The surface this antibody covered was a helical one, where charged and polar side chains lay among leucine, isoleucine and valine. It belonged to a DUF465 domain-containing protein from Vibrio. Every structure and outcome here was computed, and none was measured at the bench.

This was the target sequence: MNKEVLEVEKEELLGLIRIHQAIIEELDNYDNLVLKSAATRRKKKVVELEKELQAIEMALVIMKEAS

And this was the starting Fv: VH: QVQLQQSGPELVKPGASVKMSCKASGYTFTDYLMGWVKQRTGQGLEWIGEIRPETGFVYYNEKFKDKATLTADKSSNTAYMQLSSLTSEDSAVYFCARRDSYDPRGFDYWGQGTTVTVSS VL: DIELTQSPASLSASVGETVTITCRASGNIKNALAWYQQKQGKSPQLLVYKASKLADGVPSRFSGSGSGTQYSLKINSLQPEDFGSYYCQHYSYSYPSTFGGGTKLEIK

Structure prediction before any mutation:
Amino acid sequence: MNKEVLEVEKEELLGLIRIHQAIIEELDNYDNLVLKSAATRRKKKVVELEKELQAIEMALVIMKEAS
Amino acid sequence: QVQLQQSGPELVKPGASVKMSCKASGYTFTDYLMGWVKQRTGQGLEWIGEIRPETGFVYYNEKFKDKATLTADKSSNTAYMQLSSLTSEDSAVYFCARRDSYDPRGFDYWGQGTTVTVSS
Amino acid sequence: DIELTQSPASLSASVGETVTITCRASGNIKNALAWYQQKQGKSPQLLVYKASKLADGVPSRFSGSGSGTQYSLKINSLQPEDFGSYYCQHYSYSYPSTFGGGTKLEIK
Repeated sequence: MNKEVLEVEKEELLGLIRIHQAIIEELDNYDNLVLKSAATRRKKKVVELEKELQAIEMALVIMKEAS
Repeated sequence: QVQLQQSGPELVKPGASVKMSCKASGYTFTDYLMGWVKQRTGQGLEWIGEIRPETGFVYYNEKFKDKATLTADKSSNTAYMQLSSLTSEDSAVYFCARRDSYDPRGFDYWGQGTTVTVSS
Repeated sequence: DIELTQSPASLSASVGETVTITCRASGNIKNALAWYQQKQGKSPQLLVYKASKLADGVPSRFSGSGSGTQYSLKINSLQPEDFGSYYCQHYSYSYPSTFGGGTKLEIK
């Protein structure tokens, strides 16, 4: 596992989270069941992306401790 | 009844570390983000960061990224904050406060605060 | 980062008066704005969220308004228990959260 590859993946996942969060904030301003349901699906996607990020963070910590 | 119970006051020396706790009850711990807020005596509020207990992922204020470490233990419904390399600037009251993960709002419930005093 | 400029920094008013506190954001926060009351020695308490929605148990003499970058908290018919400090906060997931500098409200 290459440290530089993990850092790039980390930055890409953070970018995806920010995109979803911006869309969620826009959708949550509407009192509309379809838009609220779409916002809920994106909130769940943010949770999935955070789990991937946490796994990357743990891997980077392990590499740092081994060096 | 939602309750956030924080650990007691800390008197610590410069250069040391301190770890404080925030025990949640009366709600589903993993449905809310847990935030941490600093308030120096007679001053305003500073956002330190937030953790999602479900994932352990932390969103930090850049100012506090090298000072604070946020963790959560889902089995005990407890969030923690560790402050490192303490200086007099870290003397403050520190609050935990929850925020809805699914319906964005401000912090609707706050802990009572933990006072940290850094003395020479 | 979004900076919140809160004014006035302090305010003195009599019981029964109406006061307005303002919060200006350095960028559009899309109504992700909250107001808090903090009494001396106590934790902050949420008053308003989403710019204009009252939190549970908050008296109707409090109201929030605004959009985009300009937001206000209005307190009608001040009561003695309303003195203390007031803070605005943005809580947008897209940006680190920040608080305004606070307004100290003193009752004459």

Heavy-chain residues carry the prefix H:, light-chain residues L:, and target residues none, all numbered sequentially along their chains. At the start, H:Arg52, H:Thr55 and H:Tyr59 made polar contacts with Glu50, H:Tyr102 lay against Lys43, and L:Tyr93 rested on Gln21. Each mutant was built from the current lead, the best design so far, and compared with it.

The first mutant was H:F57H/L:S94T/L:Y95S. H:Phe57 had covered Leu14, Glu50 and Leu53, L:Ser94 had grazed the target, and L:Tyr95 had no lasting contact. With these changes made, recognition was predicted to deteriorate. No reliable binding arrangement emerged. Histidine may have suited the leucines less well, but its effect was not isolated.

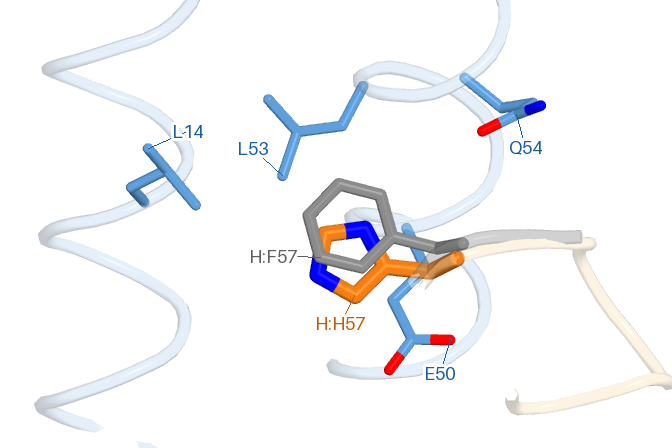
H:F57H is overlaid on the earlier pose near Leu14, Glu50 and Leu53, with the old side chain gray, the new one orange and target residues blue. Only one of the repeated predictions is pictured each time, with dashes for its possible hydrogen bonds; the text goes by what most predictions agree on, which may be fewer bonds.

Next, L:S94W replaced the CDR-L3 serine that brushed Gln21, Ala22 and Glu25. This change greatly weakened predicted binding. The antibody could not be placed with confidence, perhaps because an indole was too bulky so close to the helix.

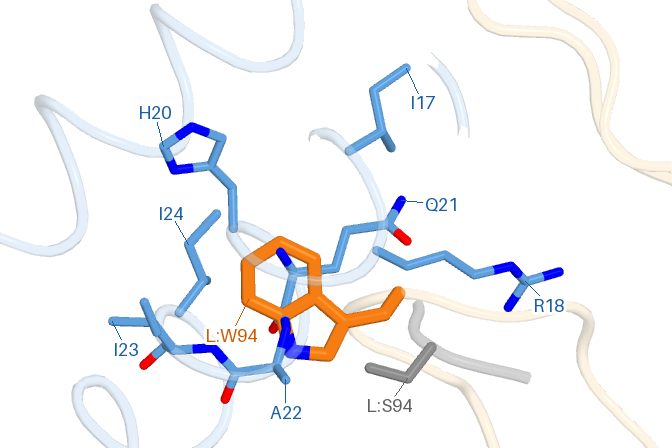
L:S94W is overlaid on the earlier pose near Arg18, Gln21 and Ala22.

H:F57Y/H:D103S/L:S94V revisited that serine and the leucine-facing phenylalanine, and replaced an aspartate that skimmed Lys43. The combination boosted predicted affinity and became the current lead. H:Tyr57 lay against Glu50, Leu53 and Gln54, H:Ser103 hydrogen-bonded to Asp28, and L:Val94 had no regular partner. A salt bridge from L:Lys30 to Glu26 disappeared. Removing a negative charge near Asp28 plausibly helped, though the credit could not be divided.

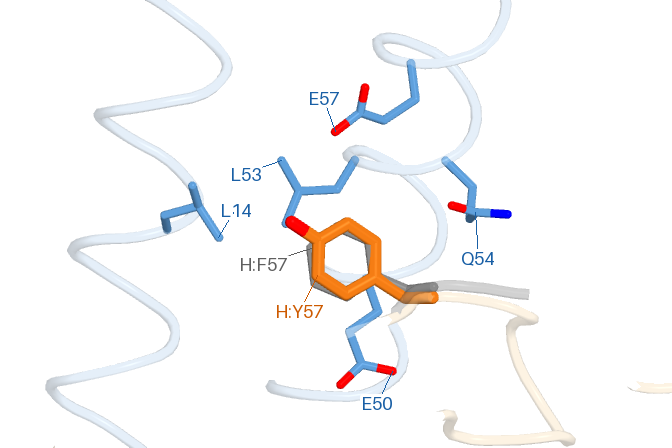
H:F57Y is shown beside Glu50, Leu53 and Gln54.

Then came H:T55L/L:Y91F/L:Y93V. H:Thr55 had hydrogen-bonded to Glu50 between Val47 and Lys51, L:Tyr91 had grazed Glu25, and L:Tyr93 had covered Gln21, Ala22 and Glu25. This mutant was expected to bind far less tightly than the current lead. Leucine still touched Glu50 and Lys51, and its backbone bonded to Gln54, while valine met Arg18. Losing the threonine's hydroxyl, the broad ring of L:Tyr93, or both may have been responsible.

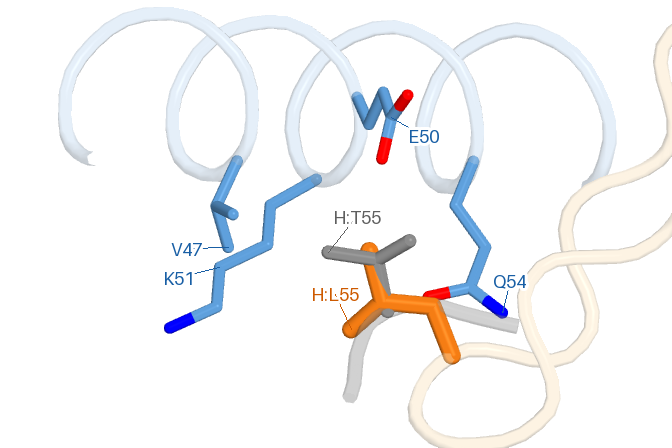
H:T55L is shown among Val47, Glu50, Lys51 and Gln54.

H:Y57L/H:Y102F/L:Y93W exchanged the tyrosines lying, respectively, around Leu53, against Thr40 and Lys43, and between Gln21 and Glu25. The mutant was predicted to lose much of its affinity. Its placement was uncertain, so contacts could not tell us which change mattered.

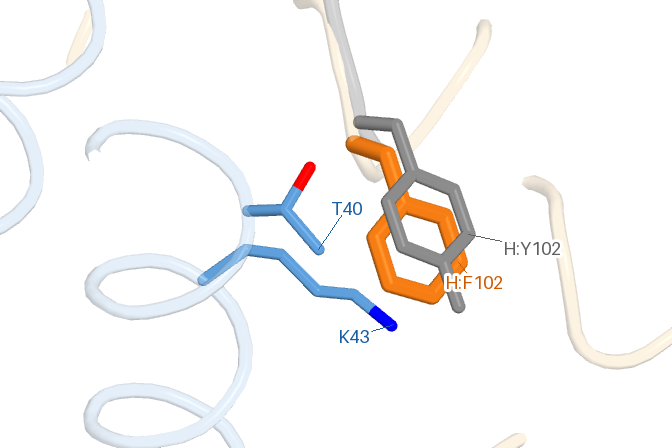
H:Y102F is overlaid on the earlier pose near Thr40 and Lys43.

H:R52F/H:S101F/H:Y102W replaced the arginine paired with Glu50, along with the serine and tyrosine beside Lys43. The direction of predicted binding was steeply downward. No dependable pose was found. Phenylalanine could not supply a salt bridge, and the larger rings might also have crowded Lys43.

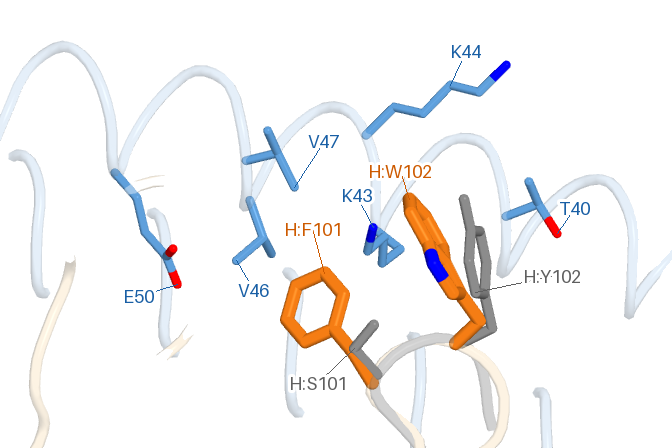
H:S101F/H:Y102W is overlaid on the earlier pose near Thr40, Lys43 and Val47.

H:Y57G/H:S103W removed the ring over Glu50, Leu53 and Gln54 and the serine bonded to Asp28. With both changes made, modelled recognition deteriorated sharply. The complex had no clear arrangement. Glycine would have left Leu53 uncovered, although tryptophan could have shared the blame.

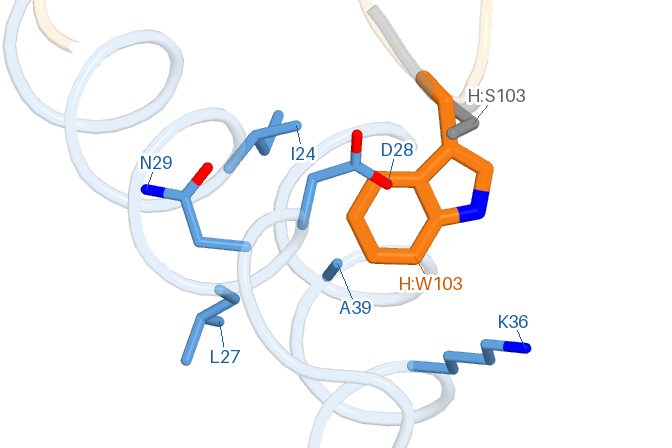
H:S103W is overlaid on the earlier pose near Ile24, Asp28 and Ala39.

H:P104Y altered the CDR-H3 proline resting on Ile24, Glu25 and Asp28. This change weakened predicted binding. Tyrosine touched the same residues, but over in CDR-H2, H:Gly56 and H:Tyr57 let go of Gln54. The compact, rigid proline may have helped both loops seat together.

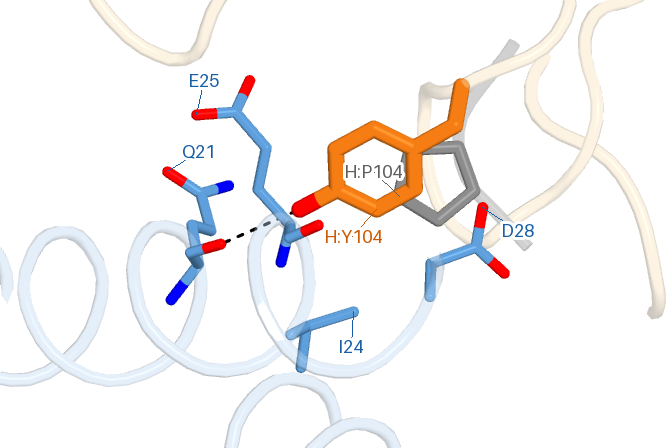
H:P104Y is shown beside Ile24, Glu25 and Asp28.

In the same loop, H:Y102F/H:S103Y replaced the tyrosine on Thr40 and Lys43 and the serine on Asp28. The pair boosted predicted affinity and was carried forward. H:Phe102 nestled against Ile24, Lys43 and Val46, with a backbone hydrogen bond to Gln21. H:Tyr103 touched Ile24, Asp28 and Lys43, hydrogen-bonding to the lysine. Meanwhile H:Arg105 gained a salt bridge with Asp28, and L:Tyr93 reached Arg18. Together the rings probably buried more nonpolar surface, including the hydrocarbon stem of the lysine.

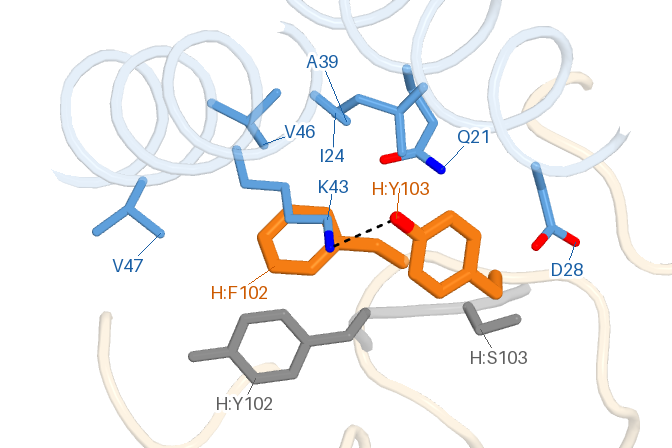
H:Y102F/H:S103Y is shown near Ile24, Asp28, Lys43 and Val46, with the old binder superimposed.

L:Y93T took away the tyrosine that now spanned Arg18, Gln21, Ala22 and Glu25, and whose backbone bonded to Glu25. The mutant was expected to bind much less tightly than the current lead. Threonine made no persistent contact, and the antibody shifted. A short side chain apparently could not stand in for a ring reaching across successive helical turns.

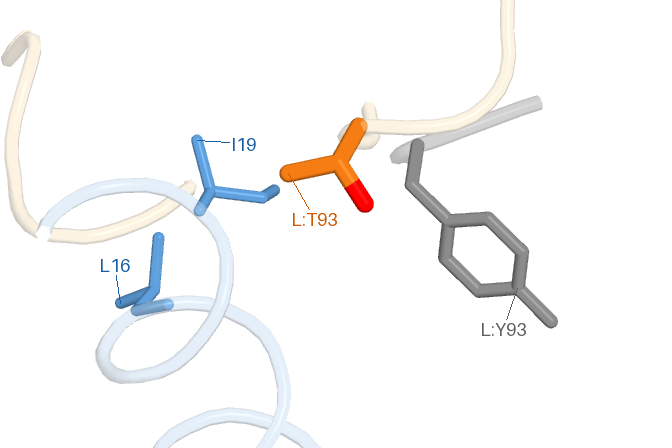
L:Y93T is shown with Leu16 and Ile19, the old binder laid onto the new pose.

H:R52I replaced the salt-bridge partner of Glu50, this time alone. The mutant was predicted to lose a great deal of affinity. The antibody docked differently, with the new isoleucine against Ile19 and Ile23, suggesting that the charge pair had helped set its orientation.

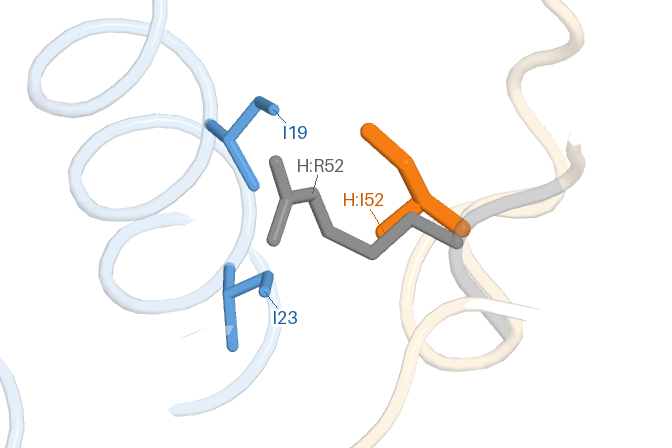
H:R52I is shown with Ile19 and Ile23, the old binder laid onto the new pose.

H:T55E/H:Y57N changed the threonine bonded to Glu50 and the tyrosine then covering Leu14, Glu50 and Leu53. Predicted binding moved far downward. There was no trustworthy pose to inspect, but glutamate could have repelled Glu50, and asparagine would have offered the leucines little.

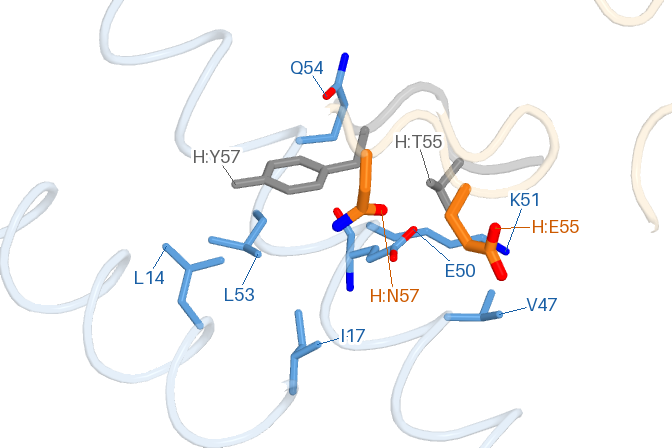
H:T55E/H:Y57N is overlaid on the earlier pose near Leu14, Glu50 and Leu53.

H:L33I changed a CDR-H1 leucine that had no sustained contact with the target. With this change made, modelled recognition improved, and the mutant became the current lead. Isoleucine had no such contact either, so the interface did not explain the gain. An indirect effect on loop packing was one possibility.

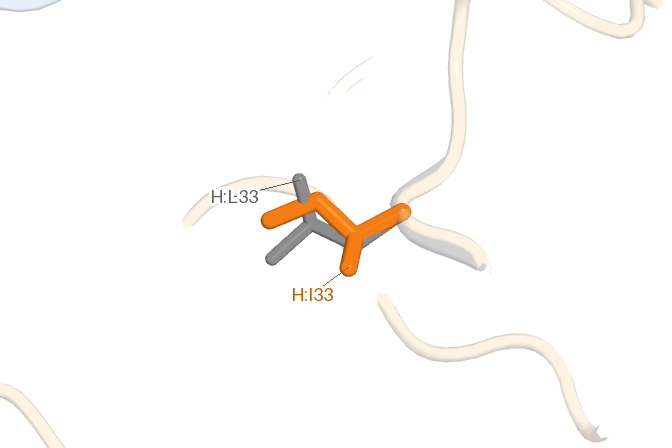
H:L33I is shown with no target residue near enough to draw.

L:A32K/L:Y93T replaced an alanine without a regular partner and the tyrosine stretching from Arg18 to Glu25. These changes severely weakened predicted binding. In a different pose, lysine met Glu12 and threonine met Ile19. Losing the tyrosine may have sufficed, as it had on its own.

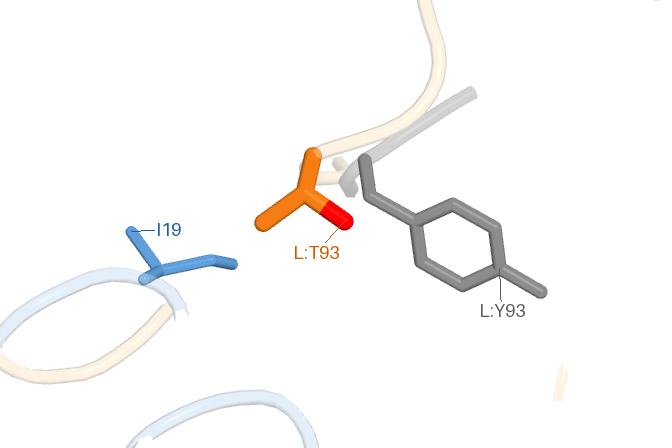
L:Y93T is shown beside Ile19, the old binder laid onto the new pose.

H:G56Y/L:Y93T paired that same tyrosine change with one at a glycine that skirted Gln54. The pair badly compromised predicted affinity. H:Tyr56 still only brushed Gln54, and L:Thr93 kept just Gln21. The added ring seemed to offer nothing in exchange for the one removed.

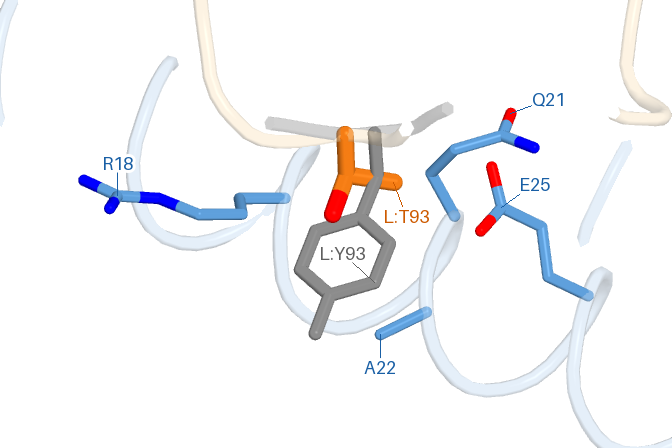
L:Y93T is shown beside Arg18, Gln21, Ala22 and Glu25.

H:F102Y/H:Y103K altered the neighbouring rings over Ile24 and Lys43. This mutant was expected to bind far more loosely than the current lead. H:Tyr102 kept the packing but lost the backbone bond to Gln21, H:Lys103 touched only Asp28, and CDR-H2 contacts rearranged. Trading a ring for a positive charge near Lys43 was a plausible cost, though the added hydroxyl could have contributed.

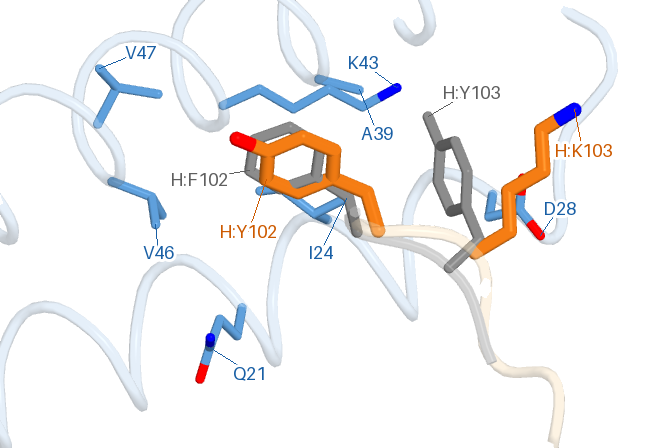
H:F102Y/H:Y103K is shown among Gln21, Ile24, Asp28 and Lys43.

H:Y57F/H:Y103D/L:Y93D changed the tyrosines lying, respectively, on Leu14, Glu50, Leu53 and Glu57, on Ile24, Asp28 and Lys43, and from Arg18 to Glu25. The mutant was predicted to lose affinity heavily. The antibody sat elsewhere, with H:Phe57 on Leu27, Tyr30 and Leu35, H:Asp103 grazing Leu16, and L:Asp93 disengaged. Repulsion from Asp28 and Glu25 may have disfavored the former site.

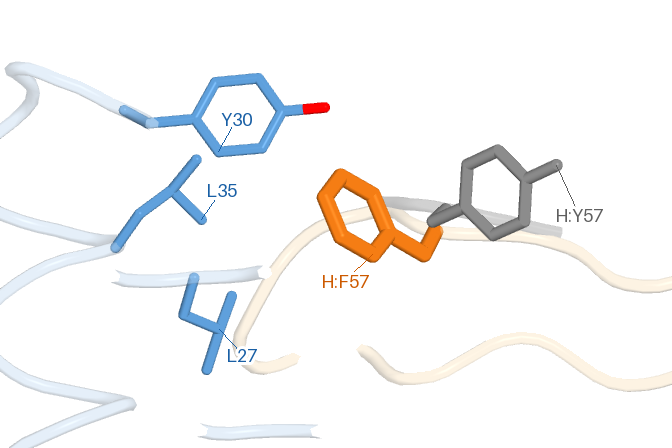
H:Y57F is shown with Leu27, Tyr30 and Leu35, the old binder laid onto the new pose.

The best design therefore carried H:L33I/H:F57Y/H:Y102F/H:D103Y/L:S94V. It was predicted to bind far better than the start, through a confidently modelled interface.

This was its sequence: VH: QVQLQQSGPELVKPGASVKMSCKASGYTFTDYIMGWVKQRTGQGLEWIGEIRPETGYVYYNEKFKDKATLTADKSSNTAYMQLSSLTSEDSAVYFCARRDSFYPRGFDYWGQGTTVTVSS VL: DIELTQSPASLSASVGETVTITCRASGNIKNALAWYQQKQGKSPQLLVYKASKLADGVPSRFSGSGSGTQYSLKINSLQPEDFGSYYCQHYSYVYPSTFGGGTKLEIK

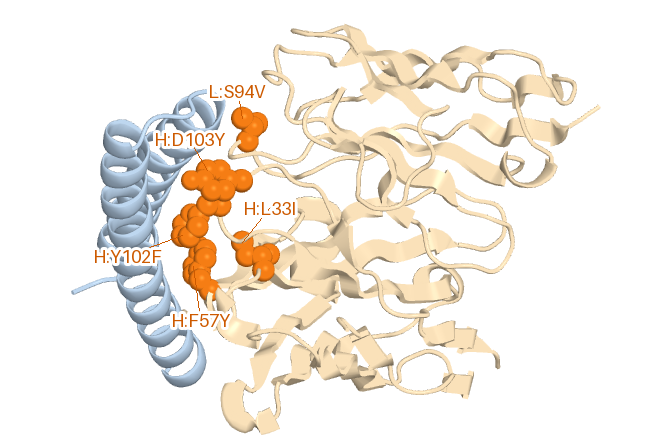
The whole final complex shows the target in pale blue and the binder in pale orange, with side chains changed from the start as orange spheres.

So what did this target want? Around Glu50, the predictions favored a positive charge and hydroxyl groups, supplied by H:Arg52, H:Thr55 and H:Tyr59, with the aromatic H:Tyr57 covering the nearby leucines. Over Ile24 and Lys43 they favored H:Phe102 and H:Tyr103 as a pair, followed by the compact H:Pro104, while H:Arg105 and L:Lys50 met the charge of Asp28. From Arg18 to Glu25 they favored the broad ring of L:Tyr93, and outside the direct contacts they preferred H:Ile33.

The clearest things to avoid, each seen as a single change, were losing H:Arg52, shrinking L:Tyr93, and putting a large ring at L:94 or H:104. Combined changes also argued, less directly, against a nonaromatic residue at H:57, either charge at H:103, and acidic side chains facing Glu25 or Glu50.